Researcher: The target is a hemerythrin-like domain-containing protein from Rhodospirillales, possibly just one domain of it, with the sequence MSYVRWTPAMSVGEPRLDRDHRVLIGLINRVESARDTTVAGGGTRHDVLADVLATLIAYTVFHFGREEQVMAACGYPDLDVHRDEHEALTAEVRALAERFAADPLAIPLDDVLAFLRDWLSHHILLQDMAYRDVVNRQPEAAAAAAAAYGDFDFAAAALAASEPELEDAS

The starting design is a 68-residue minibinder: NIYRLFKRFLEEEFGSDEAFIDYAKSTSPEEARDFARRYLLENGVSDPEDHRYFFDYFMAALRLAARQ

Backbone model:
Amino acid sequence: MSYVRWTPAMSVGEPRLDRDHRVLIGLINRVESARDTTVAGGGTRHDVLADVLATLIAYTVFHFGREEQVMAACGYPDLDVHRDEHEALTAEVRALAERFAADPLAIPLDDVLAFLRDWLSHHILLQDMAYRDVVNRQPEAAAAAAAAYGDFDFAAAALAASEPELEDAS
Amino acid sequence: NIYRLFKRFLEEEFGSDEAFIDYAKSTSPEEARDFARRYLLENGVSDPEDHRYFFDYFMAALRLAARQ
């Protein structure tokens, strides 16, 4: 099964951050689904994939901004380190999208999917777990900062978040 | 935050979803990048990372609108 599934081990204890992670999972799973619809014609698989990658990058930037506001509000002491990791992750996915846009055939789709799955797992399971205890000790401050950051308005991201994953994860 | 500036950009420069959709269908990536850069500079934004974030938002929005 190539699809990414949300599990309770991924929770950072703040519902809006967890929802952001589920949206990112949904966007990665849309890349996998787009692979299966390549014959769908003039809007080719490559155009759909480019749209999903652009949306993924934008949502990633938004989500990292929310995380940083939550960490700041909770006084997380290694915020600067986490920001550097966010910048590195964002640069990686931008570079992937640029190469894909320049030549969609230069990178096998399975390599794109493997990269995105590893990229997301590294972020959630390793980097974000570092702040979980600090955030969970201050749930009101975390929730207030997450809410004040706002909501992402793009219809495609909302669609990705609302689509059932092919796995039983929600 | 730069996302709030981006939302203001959409409201100020396009005014309606229909106008933005029309722009998205007619613009090129180069024209859109130049437009975004001018808006950012006019609003005092010089940090290269803020430019990149803004453009990330703009490109995603343009692609979604063009498919309408």

Where does it sit?

Modeller: It lies across a helical face of the target, from Asp47 to Phe62, with Glu87 and Arg94 alongside, and over the stretch from Ala148 to Phe154, which is mostly loop. The binder presents its N-terminus and its first and fourth helices. All the structures, and every gain, loss or tie, are computed estimates rather than measurements.

Researcher: In the binder's fourth helix, Ala61 rests against the target's Phe154. What does alanine 61 to arginine do?

Modeller: The variant ranks worse, and its position on the target becomes uncertain. A charged side chain is probably a poor neighbour for that nonpolar ring.

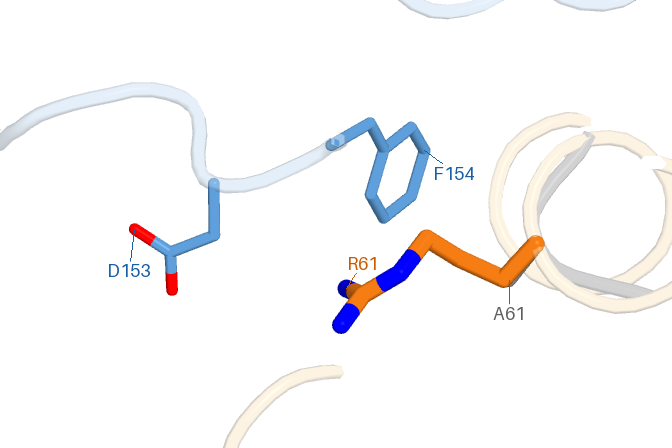
Alanine 61 to arginine, overlaid on the parent's pose near the target's Asp153 and Phe154, with the old side chain gray, the new one orange and target residues blue. In every panel, a dashed line is a polar contact in that particular model; only those that persist from model to model count as bonds in the text.

Researcher: The binder's Leu64, a turn further along, also touches Phe154. What about leucine 64 to alanine?

Modeller: It ranks worse, with no reliable placement. Lost nonpolar contact may contribute, but that does not establish a need for leucine.

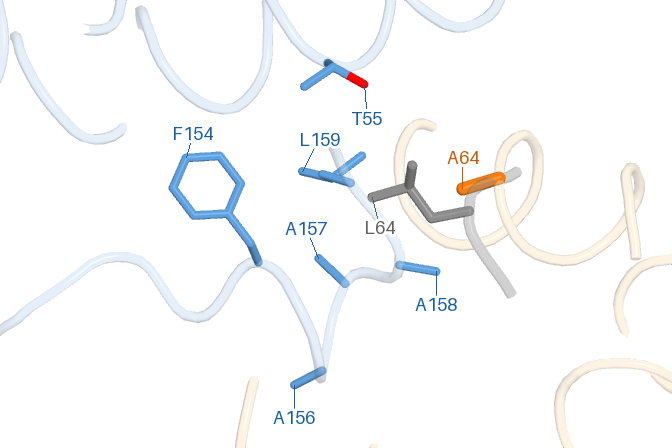
Leucine 64 to alanine, with the target's Thr55, Phe154 and Ala156 to Leu159.

Researcher: Arg52, in the same binder helix, lies against the target's Arg94. How does arginine 52 to glutamine fare?

Modeller: This variant ranks better and becomes the parent sequence. Gln52 still contacts Arg94, so the likely benefit is keeping a polar contact without holding two positive charges together.

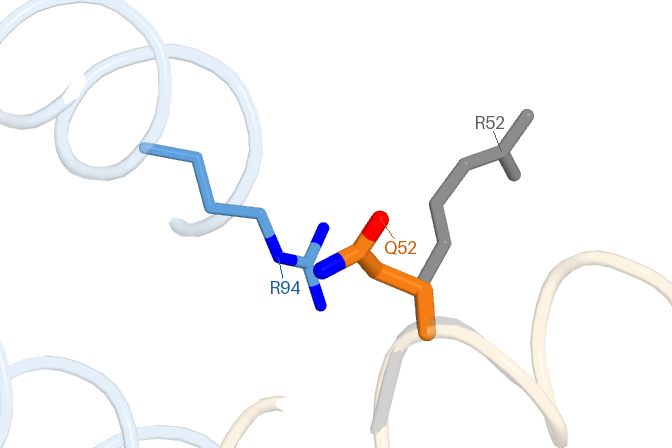
Arginine 52 to glutamine, beside the target's Arg94.

Researcher: The binder's Arg63 touches the target's Ala50 and Asp51, forming a salt bridge with the aspartate. And arginine 63 to tyrosine?

Modeller: The ranking is far worse, and the prediction settles on no clear arrangement. Tyrosine cannot supply a positive charge, which is probably what Asp51 needs from this position.

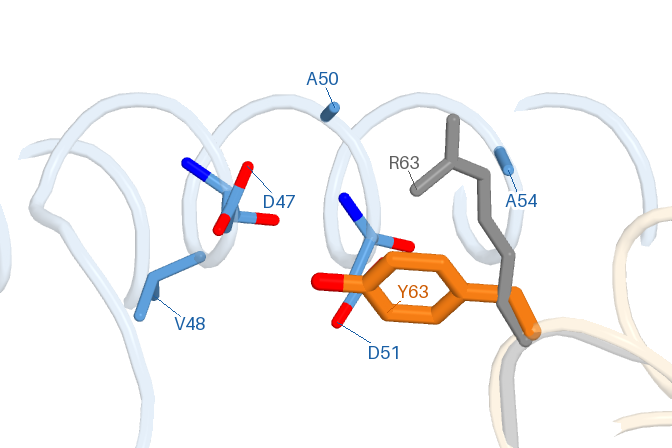
Arginine 63 to tyrosine, overlaid on the parent's pose near the target's Asp47, Ala50, Asp51 and Ala54.

Researcher: The binder's Glu49, in the fourth helix, starts out near the target's Glu87 but has no consistent contact in the current parent. What comes of glutamate 49 to asparagine?

Modeller: It ranks better, so Asn49 joins Gln52 in the parent sequence. The asparagine only grazes Glu87. Relief of repulsion between negative charges seems a likelier explanation than any new attraction.

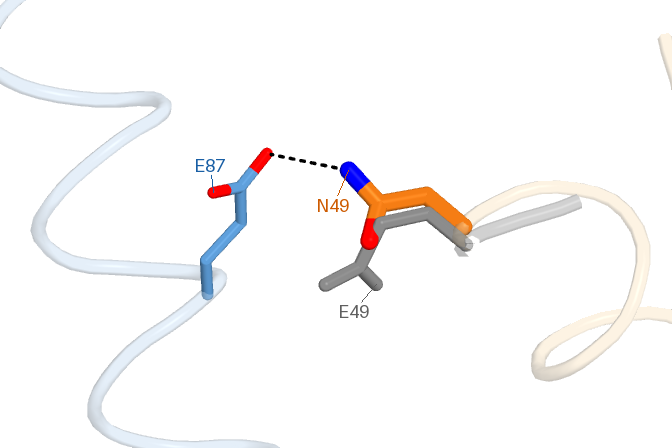
Glutamate 49 to asparagine, near the target's Glu87.

Researcher: Tyr57, midway along that binder helix, contacts the target's Ala58, Val61, Phe62 and Phe152, and hydrogen-bonds to the backbone of Phe62. What happens with tyrosine 57 to leucine?

Modeller: That ranks far worse. The binder shifts, and Leu57 touches Ala58, Val61 and Phe154, losing Phe62, Phe152 and the hydrogen bond. The binder's Arg63 also loses its close packing against Asp51. Nonpolar character alone apparently cannot replace the tyrosine's reach and hydroxyl.

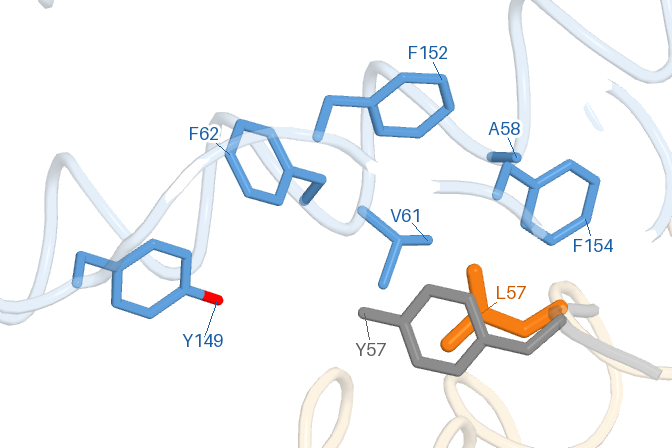
Tyrosine 57 to leucine, among the target's Ala58, Val61, Phe62, Tyr149, Phe152 and Phe154.

Researcher: Asn1, in the binder's N-terminal loop, lies against the target's Tyr149 and hydrogen-bonds to its backbone. How about asparagine 1 to phenylalanine?

Modeller: The variant ranks far worse and cannot be placed with confidence. Phenylalanine has no side-chain hydrogen-bonding group, and its bulk may fit poorly where the small amide sits.

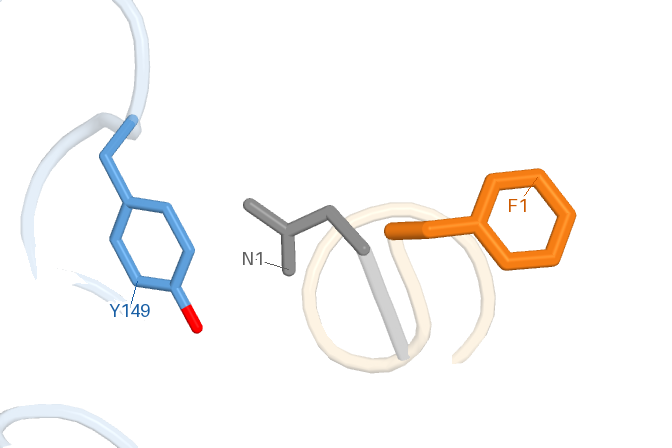
Asparagine 1 to phenylalanine, overlaid on the parent's pose beside the target's Tyr149.

Researcher: In the current parent, the binder's Leu64 only brushes the target's Thr55. What does leucine 64 to serine give?

Modeller: It ranks about the same, and the parent keeps leucine. Ser64 touches the target's Ala158 and hydrogen-bonds to the backbone of Leu159, which may offset the lost bulk. Alanine's side chain cannot make that bond, although that variant also has a different parent.

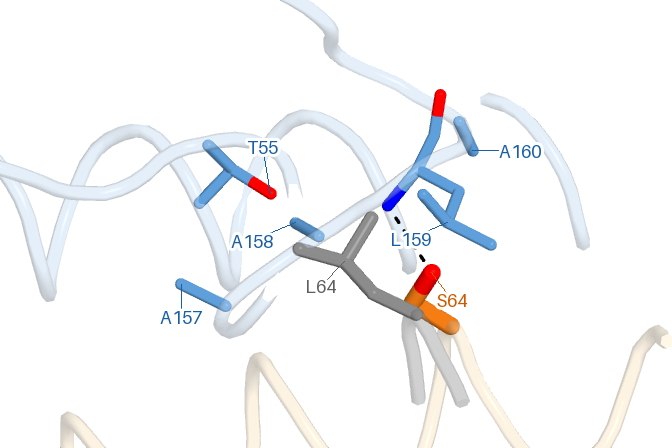
Leucine 64 to serine, with the target's Thr55 and Ala157 to Ala160.

Researcher: Back at the binder's Tyr57, with its nonpolar contacts and its bond to the target's Phe62 backbone, what about tyrosine 57 to phenylalanine?

Modeller: It ranks far worse. The ring still meets Ala58, Val61 and Phe62, but trades Phe152 for Phe154 and makes no hydrogen bond. Added contacts from the binder's Tyr3, Phe6 and Leu64 do not compensate. Since the substitution removes only the hydroxyl, that group looks essential.

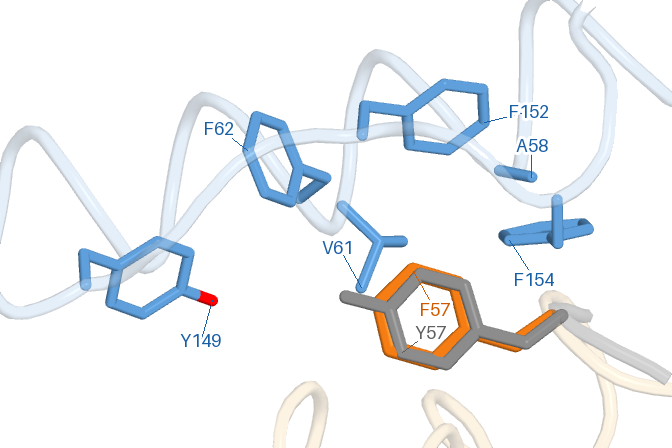
Tyrosine 57 to phenylalanine, among the target's Ala58, Val61, Phe62, Tyr149, Phe152 and Phe154.

Researcher: Tyr3, in the binder's first helix, touches the target's Phe62 and Phe152 and hydrogen-bonds to the backbone of Asp153. Where does tyrosine 3 to arginine land?

Modeller: Far worse than the parent, with no dependable binding geometry. Arginine can donate hydrogen bonds, but a flexible, charged chain probably cannot replace a ring nestled against phenylalanines.

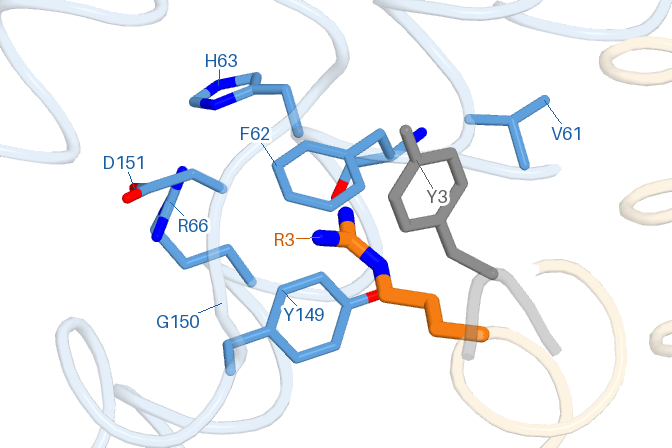
Tyrosine 3 to arginine, overlaid on the parent's pose near the target's Val61, Phe62, His63, Arg66 and Tyr149 to Asp151.

Researcher: Arg67, at the end of the binder's fourth helix, lies against the target's Asp51 and forms a salt bridge with it. And arginine 67 to methionine?

Modeller: This one ranks far worse. Met67 still touches Asp51, but the salt bridge is gone, suggesting that the charge matters more than the contact alone.

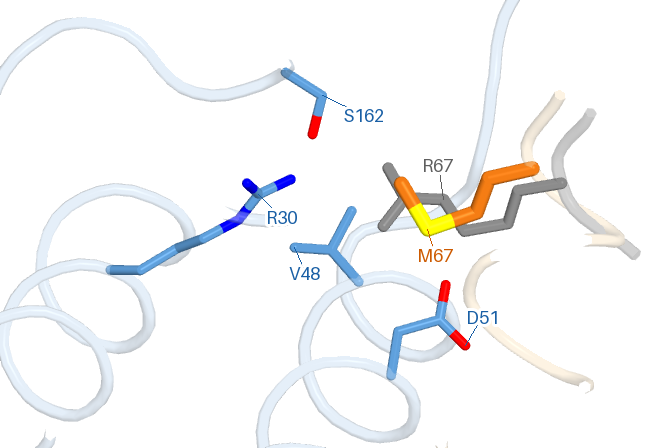
Arginine 67 to methionine, with the target's Arg30, Val48, Asp51 and Ser162.

Researcher: What does tyrosine 57 to valine do to the binder, given the ring's contacts with the target's Ala58, Val61, Phe62 and Phe152?

Modeller: The variant ranks far worse, and its placement is doubtful. Valine is presumably too short to fill the space, and it has no hydroxyl for the Phe62 backbone.

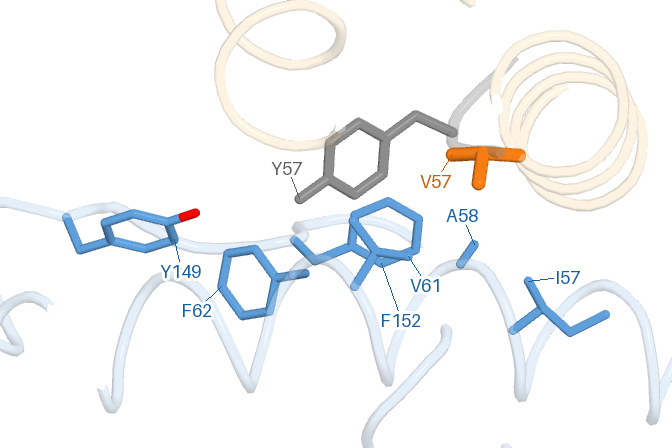
Tyrosine 57 to valine, among the target's Ile57, Ala58, Val61, Phe62, Tyr149 and Phe152.

Researcher: And arginine 67 to valine, where the binder pairs with the target's Asp51?

Modeller: It also ranks far worse, this time without a well-defined complex. Like methionine, valine lacks the charge, and it is both short and less suited to a helix.

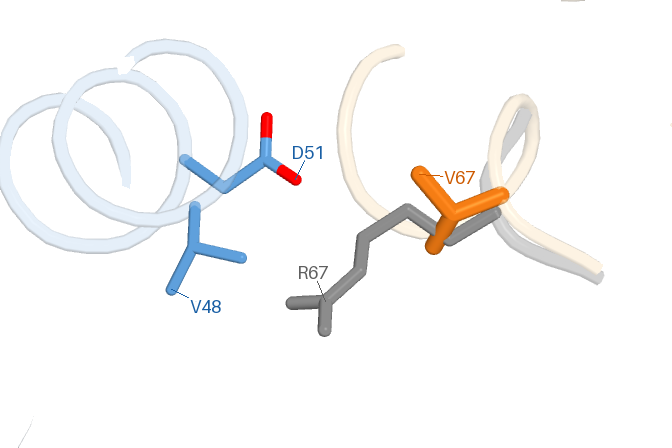
Arginine 67 to valine, overlaid on the parent's pose near the target's Val48 and Asp51.

Researcher: How does tyrosine 57 to isoleucine fare, replacing the binder's ring against the target's Phe62 and Phe152?

Modeller: Its ranking is far worse, and no convincing arrangement emerges. Isoleucine is a little larger than valine, but probably fails for the same lack of reach and hydrogen bonding.

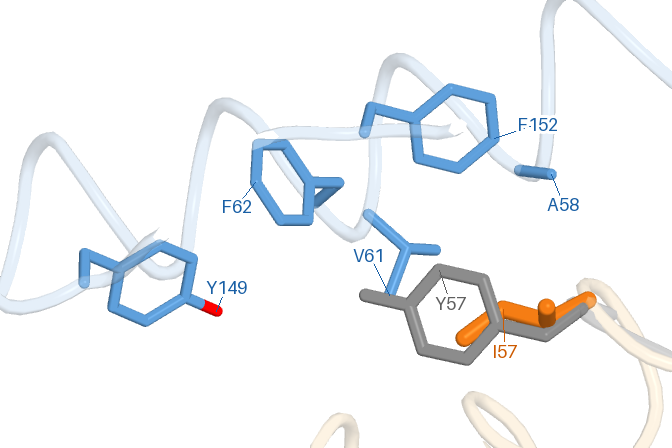
Tyrosine 57 to isoleucine, overlaid on the parent's pose among the target's Ala58, Val61, Phe62, Tyr149 and Phe152.

Researcher: The binder's Tyr53, a turn earlier, touches the target's Val61 in this parent. What about tyrosine 53 to lysine?

Modeller: The variant ranks better, and Lys53 is carried forward. It keeps the Val61 contact, presumably through its hydrocarbon stem, while the binder's Tyr3 gains a contact with Phe154. The target's nearby Glu87 might welcome the charge, but no salt bridge appears, so the contacts only partly explain the gain.

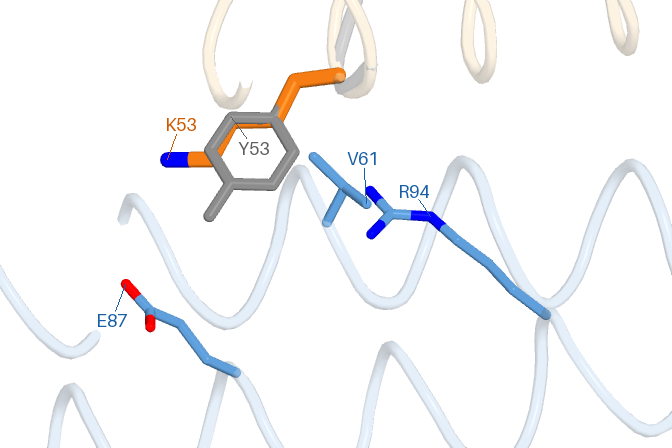
Tyrosine 53 to lysine, with the target's Val61, Glu87 and Arg94.

Researcher: The binder's Arg63 still touches the target's Ala50 and pairs with Asp51. What follows from arginine 63 to glutamate?

Modeller: It ranks far worse. The binder adopts a different pose, in which Glu63 has no lasting contact with the target. Reversing the charge probably turns attraction to Asp51 into repulsion.

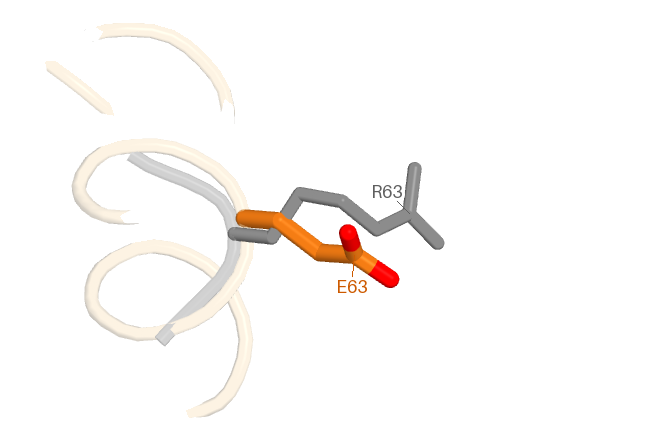
Arginine 63 to glutamate, with the old binder overlaid on the new pose and no target residue close enough to draw.

Researcher: The binder's Ala61 remains against the target's Phe154. How about alanine 61 to phenylalanine?

Modeller: The ranking is essentially unchanged, so alanine stays. Phe61 touches both Phe152 and Phe154, but the binder's Tyr3 and Ala60 lose Phe154, which may cancel the benefit. Since a large ring is tolerated, arginine's trouble here is more likely charge than size.

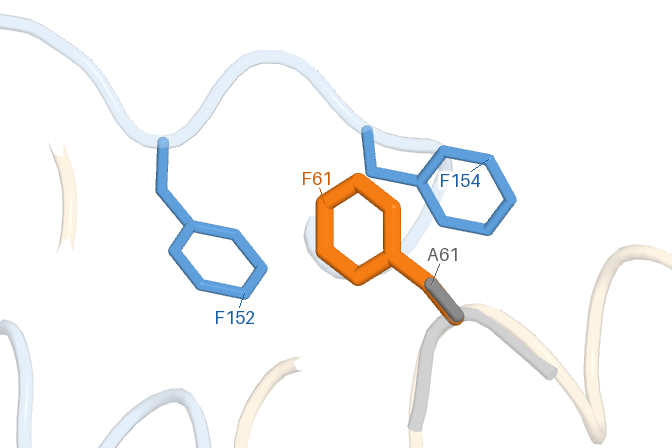
Alanine 61 to phenylalanine, beside the target's Phe152 and Phe154.

Researcher: What about tyrosine 57 to glutamine, where the binder's ring meets the target's nonpolar patch and bonds to the Phe62 backbone?

Modeller: That ranks far worse, leaving the binder's position unresolved. Glutamine can hydrogen-bond but lacks the ring. Taken with phenylalanine, this suggests the site needs ring and hydroxyl together.

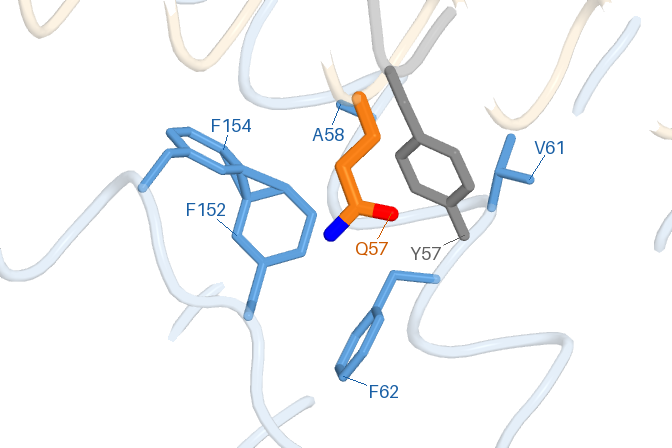
Tyrosine 57 to glutamine, among the target's Ala58, Val61, Phe62, Phe152 and Phe154.

Researcher: The binder's Gln52 lies against the target's Arg94. What does glutamine 52 to glutamate do?

Modeller: It ranks level with the parent, which keeps glutamine. Glu52 makes only glancing contact with Arg94, without a salt bridge, and the binder's Leu64 loses Phe154. Removing the positive charge seems to be what counts here, with no clear reward for a negative one.

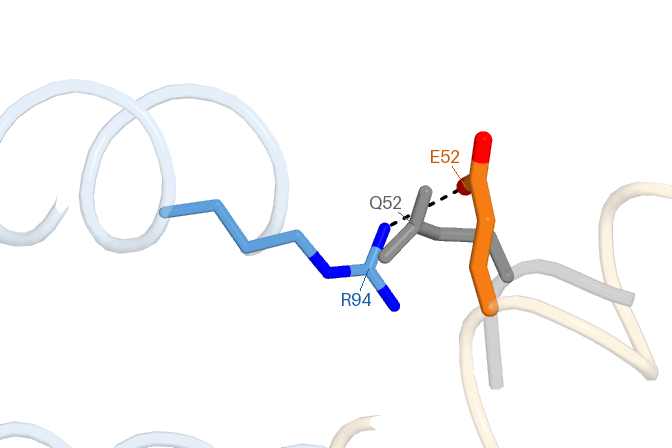
Glutamine 52 to glutamate, beside the target's Arg94.

Researcher: Which design ranks best overall?

Modeller: The one combining arginine 52 to glutamine, glutamate 49 to asparagine and tyrosine 53 to lysine. It ranks far better than the start, and its interface is predicted with confidence. Its sequence is NIYRLFKRFLEEEFGSDEAFIDYAKSTSPEEARDFARRYLLENGVSDPNDHQKFFDYFMAALRLAARQ

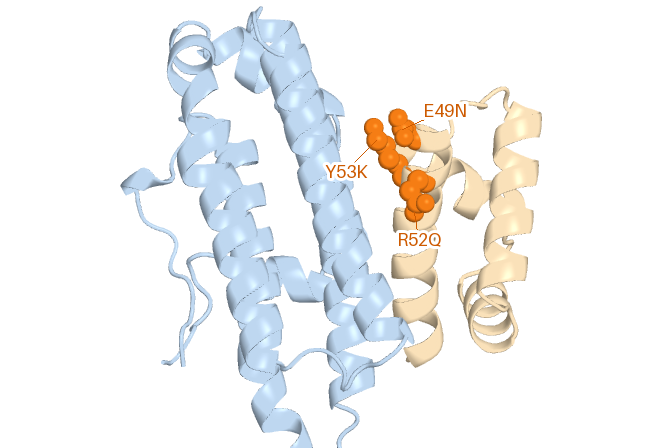
The whole final complex, with the target pale blue, the binder pale orange and the side chains that differ from the start as orange spheres.

Researcher: So what does this target want from a binder?

Modeller: The predictions favor tyrosines at binder positions 3 and 57, with their rings against the target's Phe62 and Phe152 and hydrogen bonds to its backbone. Tyr57 tolerates none of its replacements, even phenylalanine. They also favor arginines at 63 and 67 facing the target's Asp51, and asparagine over a bulky ring at position 1, beside Tyr149. The binder's Lys7 and Asp56 form salt bridges with Asp153 and Arg94, and Arg4 bonds to the Ala148 backbone, though no variant tests them.

Near the target's Phe154, binder position 61 does best with a nonpolar side chain, small or large, while 64 accepts leucine or serine. The gains come along the fourth helix, from neutral amides at 49 and 52 and lysine at 53. For stronger predicted binding, avoid like charges opposite the target's Asp51, Glu87 and Arg94, keep arginine out of positions 3 and 61, and do not give up the backbone hydrogen bonds or the Asp51 salt bridges for nonpolar contact alone.